Biochemist: The target is a DUF4142 domain-containing protein from Rhodanobacteraceae: MRTFASLIIALFLAGTASAESARSSAADTDFVRKASSGNLTEIALGKLAADQASSDDVKKYAAQMVIDHSRSNEQLGKLAGSKGIQIATAPDVAQQQDIDRLKGLDGANFDRAYSDLMLRSHKLTSGLYELEATKGEDTEIRAFAHDTLPLLREHEKLADSLPPF

The starting nanobody, numbered straight along its chain, is: QLQLVESGGGLVQAGGSLRLSCTASGSARALGWFRQGPGKEREFVASIRVGSGNTYYADSVKGRFTISRDNAKNTLYLQMNSLKSEDTAVYYCAALTRSPSQLFIFHWGKGTRVTVSS

This is the structural model for those sequences.
Amino acid sequence: MRTFASLIIALFLAGTASAESARSSAADTDFVRKASSGNLTEIALGKLAADQASSDDVKKYAAQMVIDHSRSNEQLGKLAGSKGIQIATAPDVAQQQDIDRLKGLDGANFDRAYSDLMLRSHKLTSGLYELEATKGEDTEIRAFAHDTLPLLREHEKLADSLPPF
Amino acid sequence: QLQLVESGGGLVQAGGSLRLSCTASGSARALGWFRQGPGKEREFVASIRVGSGNTYYADSVKGRFTISRDNAKNTLYLQMNSLKSEDTAVYYCAALTRSPSQLFIFHWGKGTRVTVSS
Repeated sequence: MRTFASLIIALFLAGTASAESARSSAADTDFVRKASSGNLTEIALGKLAADQASSDDVKKYAAQMVIDHSRSNEQLGKLAGSKGIQIATAPDVAQQQDIDRLKGLDGANFDRAYSDLMLRSHKLTSGLYELEATKGEDTEIRAFAHDTLPLLREHEKLADSLPPF
Repeated sequence: QLQLVESGGGLVQAGGSLRLSCTASGSARALGWFRQGPGKEREFVASIRVGSGNTYYADSVKGRFTISRDNAKNTLYLQMNSLKSEDTAVYYCAALTRSPSQLFIFHWGKGTRVTVSS
């Protein structure tokens, strides 16, 4: 007397690991935004120089800036998109002020302003990329910064080769 | 403000050499030499970027003229070799500065006369 059928169904809650976890730090995200904003600014300034520069050397330099920064921004955009990181869609306020200032110049005045701005901006940008290349947490964003840095240093060298007067 | 004082001009025979000096008090982004020949517009000769030390020359003077700077003395030099009659001009020291509200300001010295005789 006494039949007990105990059916114990062990319910395993299979916790699904989150399909996507952020691999990028806030510093990596800030780098992507600043790098993209910088690229958009260099492209805008380079296109402006096609119309307003008087020196053939400045025009040649500016055409190279449009090509290289467009290519770099496309690569950065694909990388950022794969990680759910938003890139910049426009220059920042200070960058737009620089663009607007150069719009008001022509001839030798434009050439001096553009060459000086290119030299200064590439010095700052090399510092930004160097920081990400050394201290970035996202392996792919860090590699992008590292691999792009030689190009930015060449751009700085080329800007410095333009006459200051 | 920035002050530029040239020296070292004079009379020299063709094929000769002369060294110009310019004391530049204050800071500048670039320093350079310009010249104005008889009946001509002022033209660029040579320049140096203060930070990098990179130098730039007009085609007419490449290989003959050398620009240099003594950073400790704030002194700009122009060594002129293999001088030609076409180098006869008033030579001006120039400095380029940048103001917060203006992109660039040119500063000029009084000039020093170089005469190259045949």

Structural biologist: Every structure and outcome here is a computed prediction, with nothing measured in a lab.

Biochemist: What does F106Q, near the end of the binder's CDR3 loop, do?

Structural biologist: Predicted binding is about the same, so the starting design remains the current lead. The phenylalanine rests against the target's R112 and F165, whereas the polar glutamine only grazes them. That suggests the ring's packing here is dispensable.

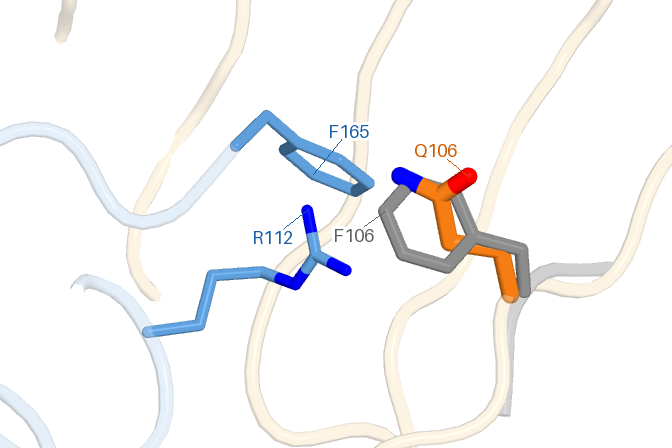
F106Q beside target R112 and F165, with the old side chain in gray, the new one in orange and target residues in blue. These views use one predicted model apiece and draw its polar contacts as dashes; the text counts only contacts that most of the models share.

Biochemist: And L96E, earlier in the same loop?

Structural biologist: That variant ranks worse. Leucine lies against the target's R112 and F165, and with glutamate the binder has no reliable placement. A negative charge might seem a good partner for the arginine, but the cost of burying it beside a phenyl ring probably outweighs the attraction.

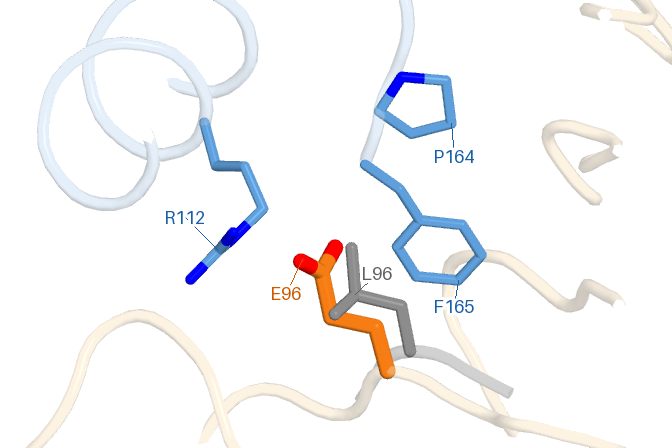
L96E with target R112, P164 and F165.

Biochemist: How does R49Y, in the binder's CDR2, fare?

Structural biologist: It is predicted to bind more weakly. The arginine hydrogen-bonds to the target's backbone at D160 and L162, and leans on D160 and P164. The tyrosine variant's pose is uncertain, but a rigid, neutral ring seems a poor substitute for a flexible side chain whose charged tip donates hydrogen bonds in several directions.

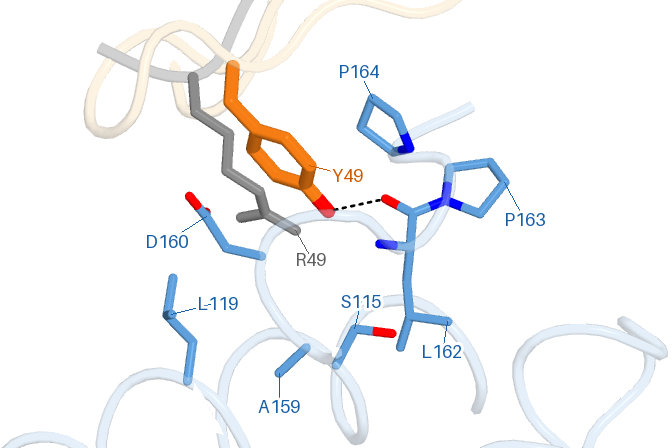
R49Y among target residues including L119, D160, L162 and P164.

Biochemist: What about F104Y in CDR3?

Structural biologist: Predicted binding is weaker. The binder's phenylalanine sits on a target helix, against R112, A113 and D116. Tyrosine adds only a hydroxyl, yet the complex is no longer modelled with confidence. The site may have little tolerance for extra length or polarity.

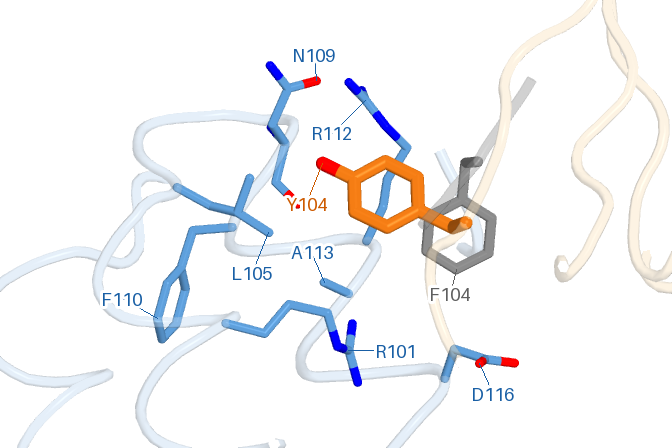
F104Y with nearby target residues, including R112, A113 and D116.

Biochemist: In CDR1, what happens with A30L?

Structural biologist: It ranks far worse than the current lead. The alanine's methyl group fits against P164 and F165, at the very end of the target chain. Leucine is also nonpolar but considerably larger, and it yields no dependable pose. The likely problem is lack of room.

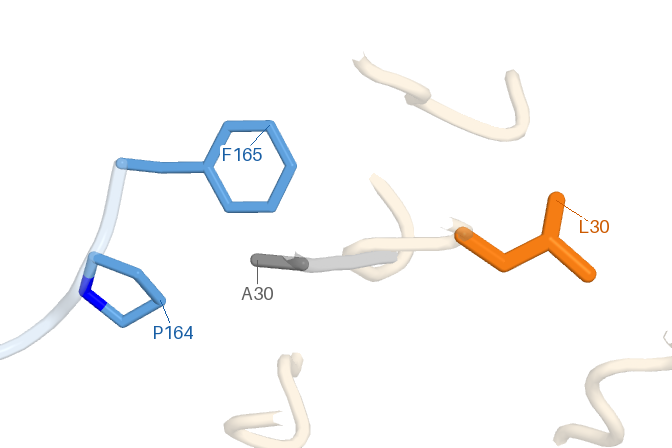
A30L laid onto the earlier design's pose, beside target P164 and F165.

Biochemist: And A30R at the same position?

Structural biologist: That is also predicted to bind far more weakly. Alanine's contact with the target's P164 and F165 gives way to an arrangement too uncertain to read. Since a greasy replacement and a charged one both do so badly, their shared bulk is the simplest explanation.

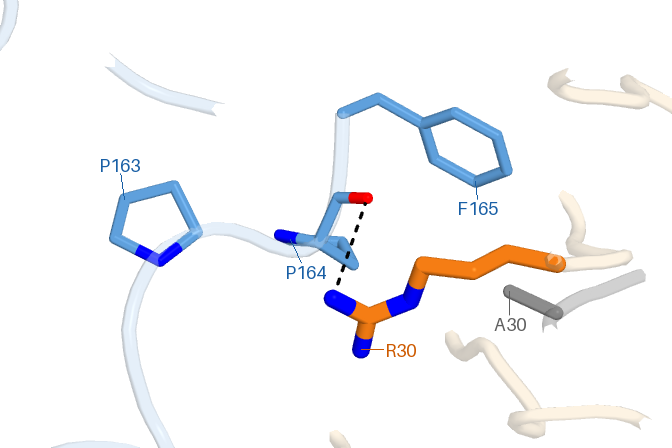
A30R with target P163, P164 and F165.

Biochemist: Back in CDR3, how does F106Y compare?

Structural biologist: It ranks worse. The original ring meets the target's R112 and F165, while the tyrosine variant cannot be placed reliably. Glutamine is tolerated here, so polarity alone is an unlikely cause. Perhaps the rigid ring holds its hydroxyl somewhere awkward, whereas glutamine can bend away.

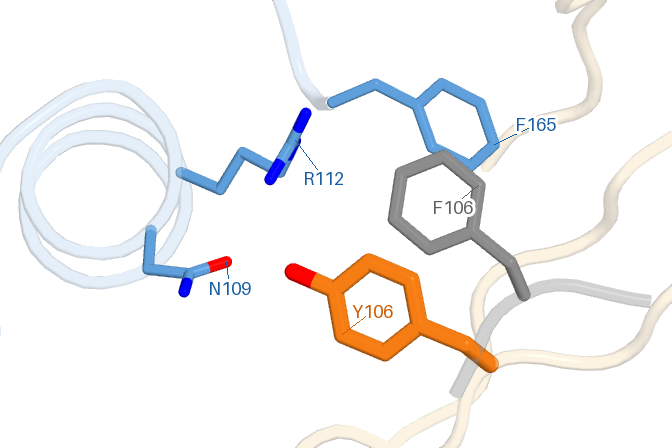
F106Y with target N109, R112 and F165.

Biochemist: What does F106L give?

Structural biologist: The ranking is essentially unchanged, and the current lead keeps F106. Leucine stays against the target's F165 but gives up the packing with R112. The binder's R49 also loses its hydrogen bond to the target's D160 backbone. Position 106 apparently does not need an aromatic ring.

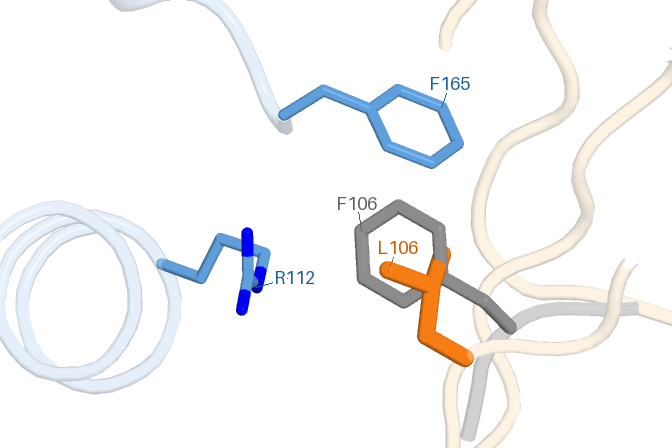
F106L with target R112 and F165.

Biochemist: And the same change nearby, F104L?

Structural biologist: This variant is predicted to bind more tightly and becomes the current lead. Leucine covers the same target residues as phenylalanine: R112, A113 and D116. Elsewhere, the binder's R29 is no longer close to the target's similarly charged R120. A smaller nonpolar side chain may seat better on the helix, and reduced repulsion may help, though the contacts don't settle the cause.

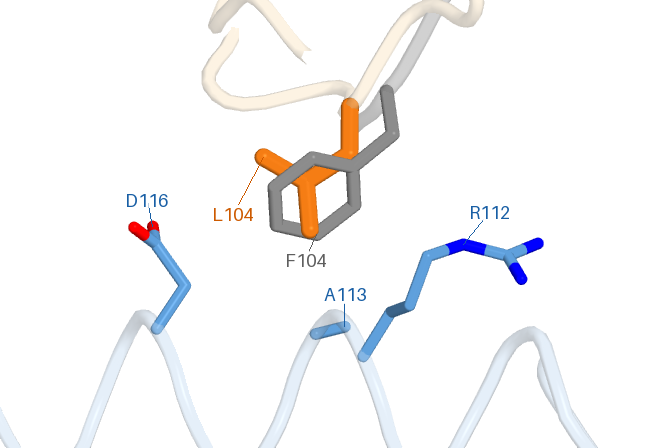
F104L with target R112, A113 and D116.

Biochemist: What comes of A95Y, at the base of CDR3?

Structural biologist: Predicted binding is weaker than for the current lead. Alanine only brushes the target's F165, and the much larger tyrosine does no more. Those contacts don't explain the drop.

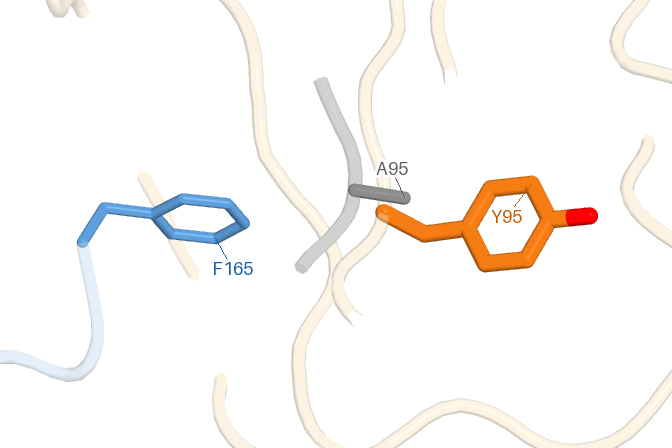
A95Y beside target F165.

Biochemist: How about A95L?

Structural biologist: It ranks worse too. Like alanine, leucine makes only marginal contact with the target's F165. With both larger side chains doing worse and neither adding to the interface, I suspect that bulk here disturbs the binder's own loop.

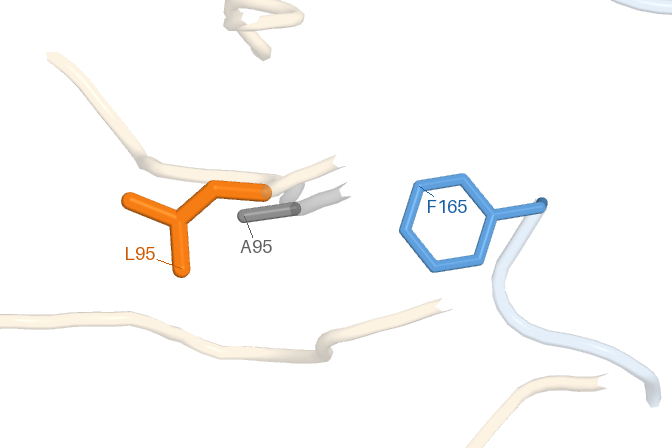
A95L beside target F165.

Biochemist: Returning to CDR2, what is the effect of R49Q?

Structural biologist: Predicted binding is far weaker. In the current lead, arginine lies against the target's L119, D160 and P164 and hydrogen-bonds to the backbone of D160 and L162. Glutamine leaves the pose unresolved. It can donate hydrogen bonds, as tyrosine can, so the two variants together point to a need for arginine's charge and flexible reach.

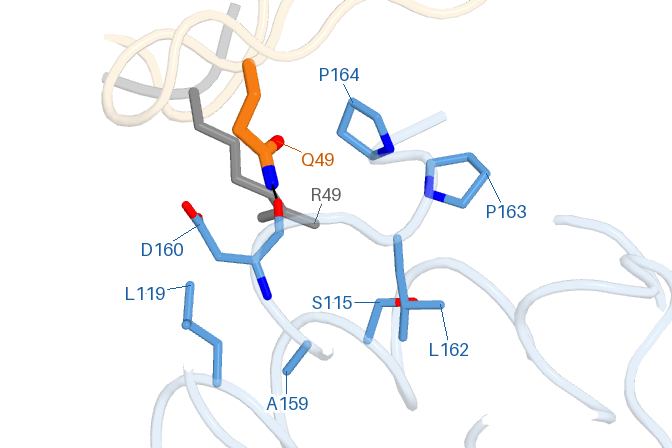
R49Q among target residues including L119, D160, L162 and P164.

Biochemist: And N54Y, further along that loop?

Structural biologist: The variant is predicted to bind worse. Asparagine forms a hydrogen bond with the target's D160, while tyrosine merely rests against it. A carboxylate is generally better served by a hydrogen-bond donor than by a ring's surface, which could account for the loss.

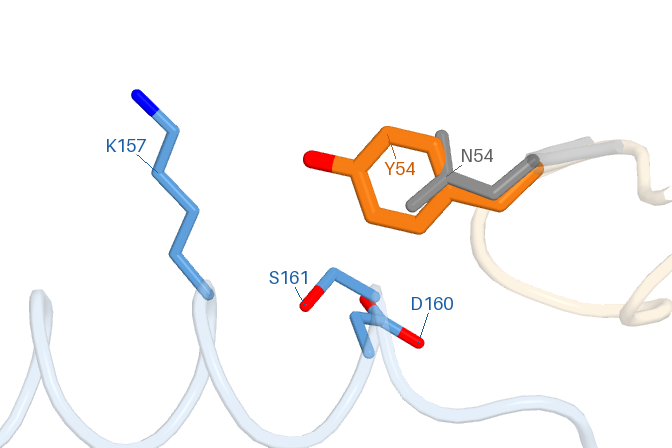
N54Y with target K157, D160 and S161.

Biochemist: What does L104R do in CDR3?

Structural biologist: It ranks far worse. Leucine fits against the target's R112, A113 and D116, and arginine gives no trustworthy pose. It could in principle pair with D116, but it would also bring positive charge toward R112. Taken with the phenylalanine and tyrosine results, this suggests a preference for something compact and nonpolar.

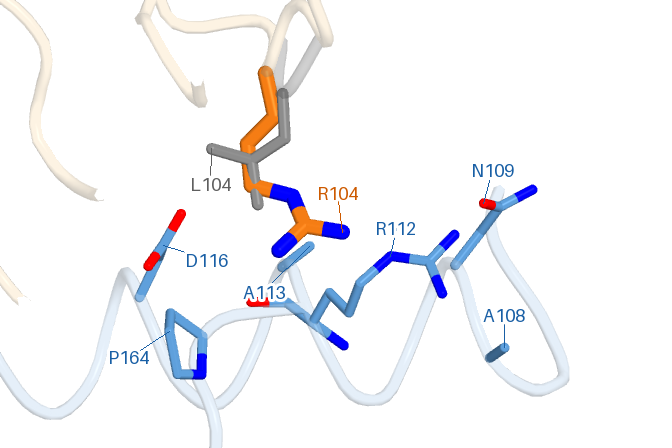
L104R with surrounding target residues, including R112, A113 and D116.

Biochemist: Next door in the binder, what about L103E?

Structural biologist: Predicted binding is stronger, so this change joins F104L in the current lead. Leucine only skims the target's R101, and glutamate has no consistent target contact, so no direct interaction explains the gain. Negative charge may suit the target's arginine-rich surroundings, or a polar residue may simply be more comfortable in solvent.

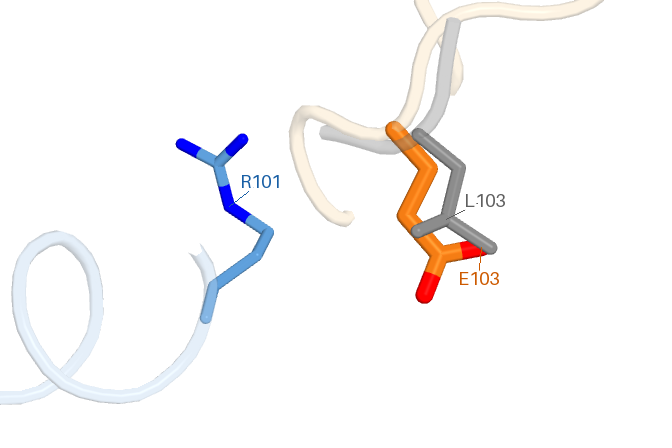
L103E beside target R101.

Biochemist: How does R29T in CDR1 turn out?

Structural biologist: It is predicted to bind better and is carried into the current lead. Arginine forms a salt bridge with the target's D116, which threonine hardly reaches. The binder's R49 also loses its packing and backbone hydrogen bond with the target's D160. These losses don't explain an improvement. Possibly less positive charge near the target's arginines is worth more than the salt bridge.

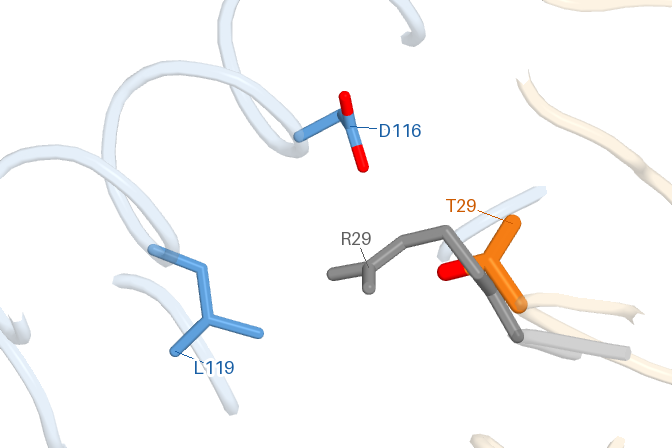
R29T with target D116 and L119.

Biochemist: What happens with Y56A, at the far edge of CDR2?

Structural biologist: That variant is predicted to bind more weakly. Tyrosine hydrogen-bonds to the target's D160 backbone and lies along S161, P163 and P164, while alanine keeps no lasting contact. The binder's S47 now meets P164, and its R49 regains the packing and backbone bond with D160, but these apparently cannot make up for the missing ring and hydroxyl.

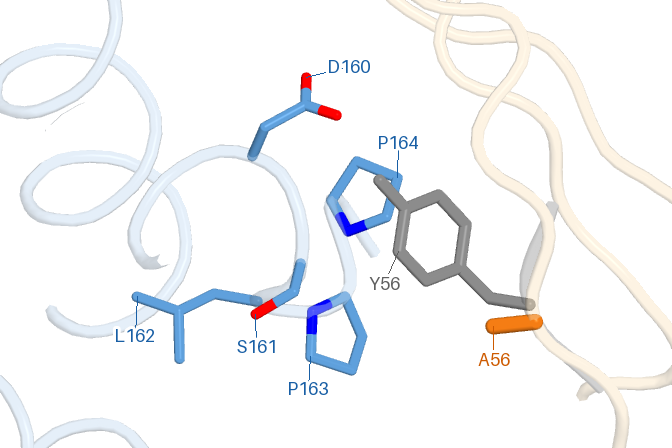
Y56A with the target stretch from D160 to P164.

Biochemist: And S47L, where CDR2 begins?

Structural biologist: It ranks far worse than the current lead. The small serine sits against the target's F165, and with leucine the binder finds no convincing position. As at binder position 30, a larger side chain probably takes up space that the end of the target chain needs.

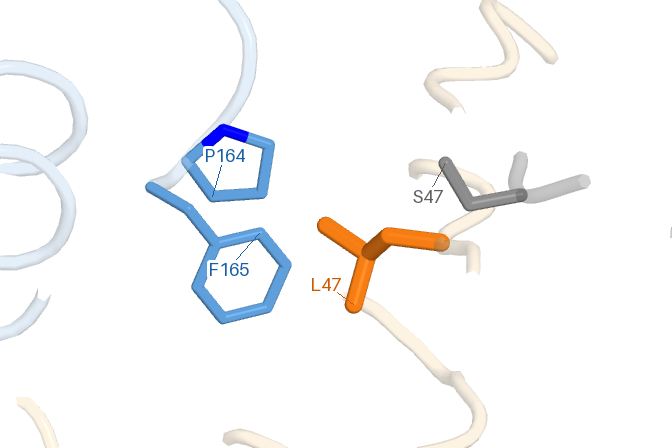
S47L with target P164 and F165.

Biochemist: Which design ranks best overall?

Structural biologist: The one carrying R29T, L103E and F104L. It ranks far better than the start, and its interface is predicted with confidence: QLQLVESGGGLVQAGGSLRLSCTASGSATALGWFRQGPGKEREFVASIRVGSGNTYYADSVKGRFTISRDNAKNTLYLQMNSLKSEDTAVYYCAALTRSPSQELIFHWGKGTRVTVSS

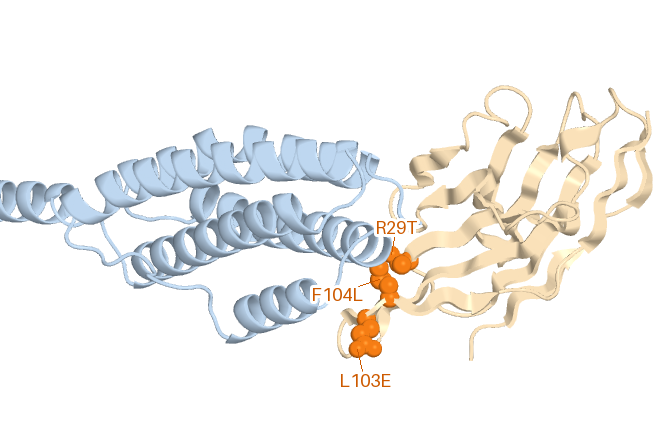
The whole final complex, with the target in pale blue, the binder in pale orange and side chains that differ from the start as orange spheres.

Biochemist: So what does this target want from a binder?

Structural biologist: The predictions favor a snug, largely nonpolar pocket for the target's F165, lined by the binder's A30, F34, F44, S47, A94, L96 and F106. Positions 30 and 47 do best small, as does neighboring 95, and 96 prefers leucine to glutamate. Position 106 is more forgiving, accepting leucine or glutamine, though not tyrosine.

Along the target's D160 to P164, they favor hydrogen bonding combined with packing. In the best design, the binder's R49 forms a salt bridge with D160 and bonds to the L162 backbone, its S52 bonds to D160, and its Y56 covers the prolines while bonding to the D160 backbone. Binder position 54 prefers asparagine to tyrosine.

On the target's helices, the binder's compact L104 meets R112 and D116, its R98 pairs with D116, and its Q102 hydrogen-bonds to R101 and R120. The roles of binder positions 34, 44, 52, 94, 98 and 102 rest on modelled contacts alone. At the rim, threonine at 29 and glutamate at 103 are favored, perhaps because they make the binder less positive. Above all, the predictions argue against crowding the F165 pocket, replacing the binder's R49 or putting arginine at its position 104.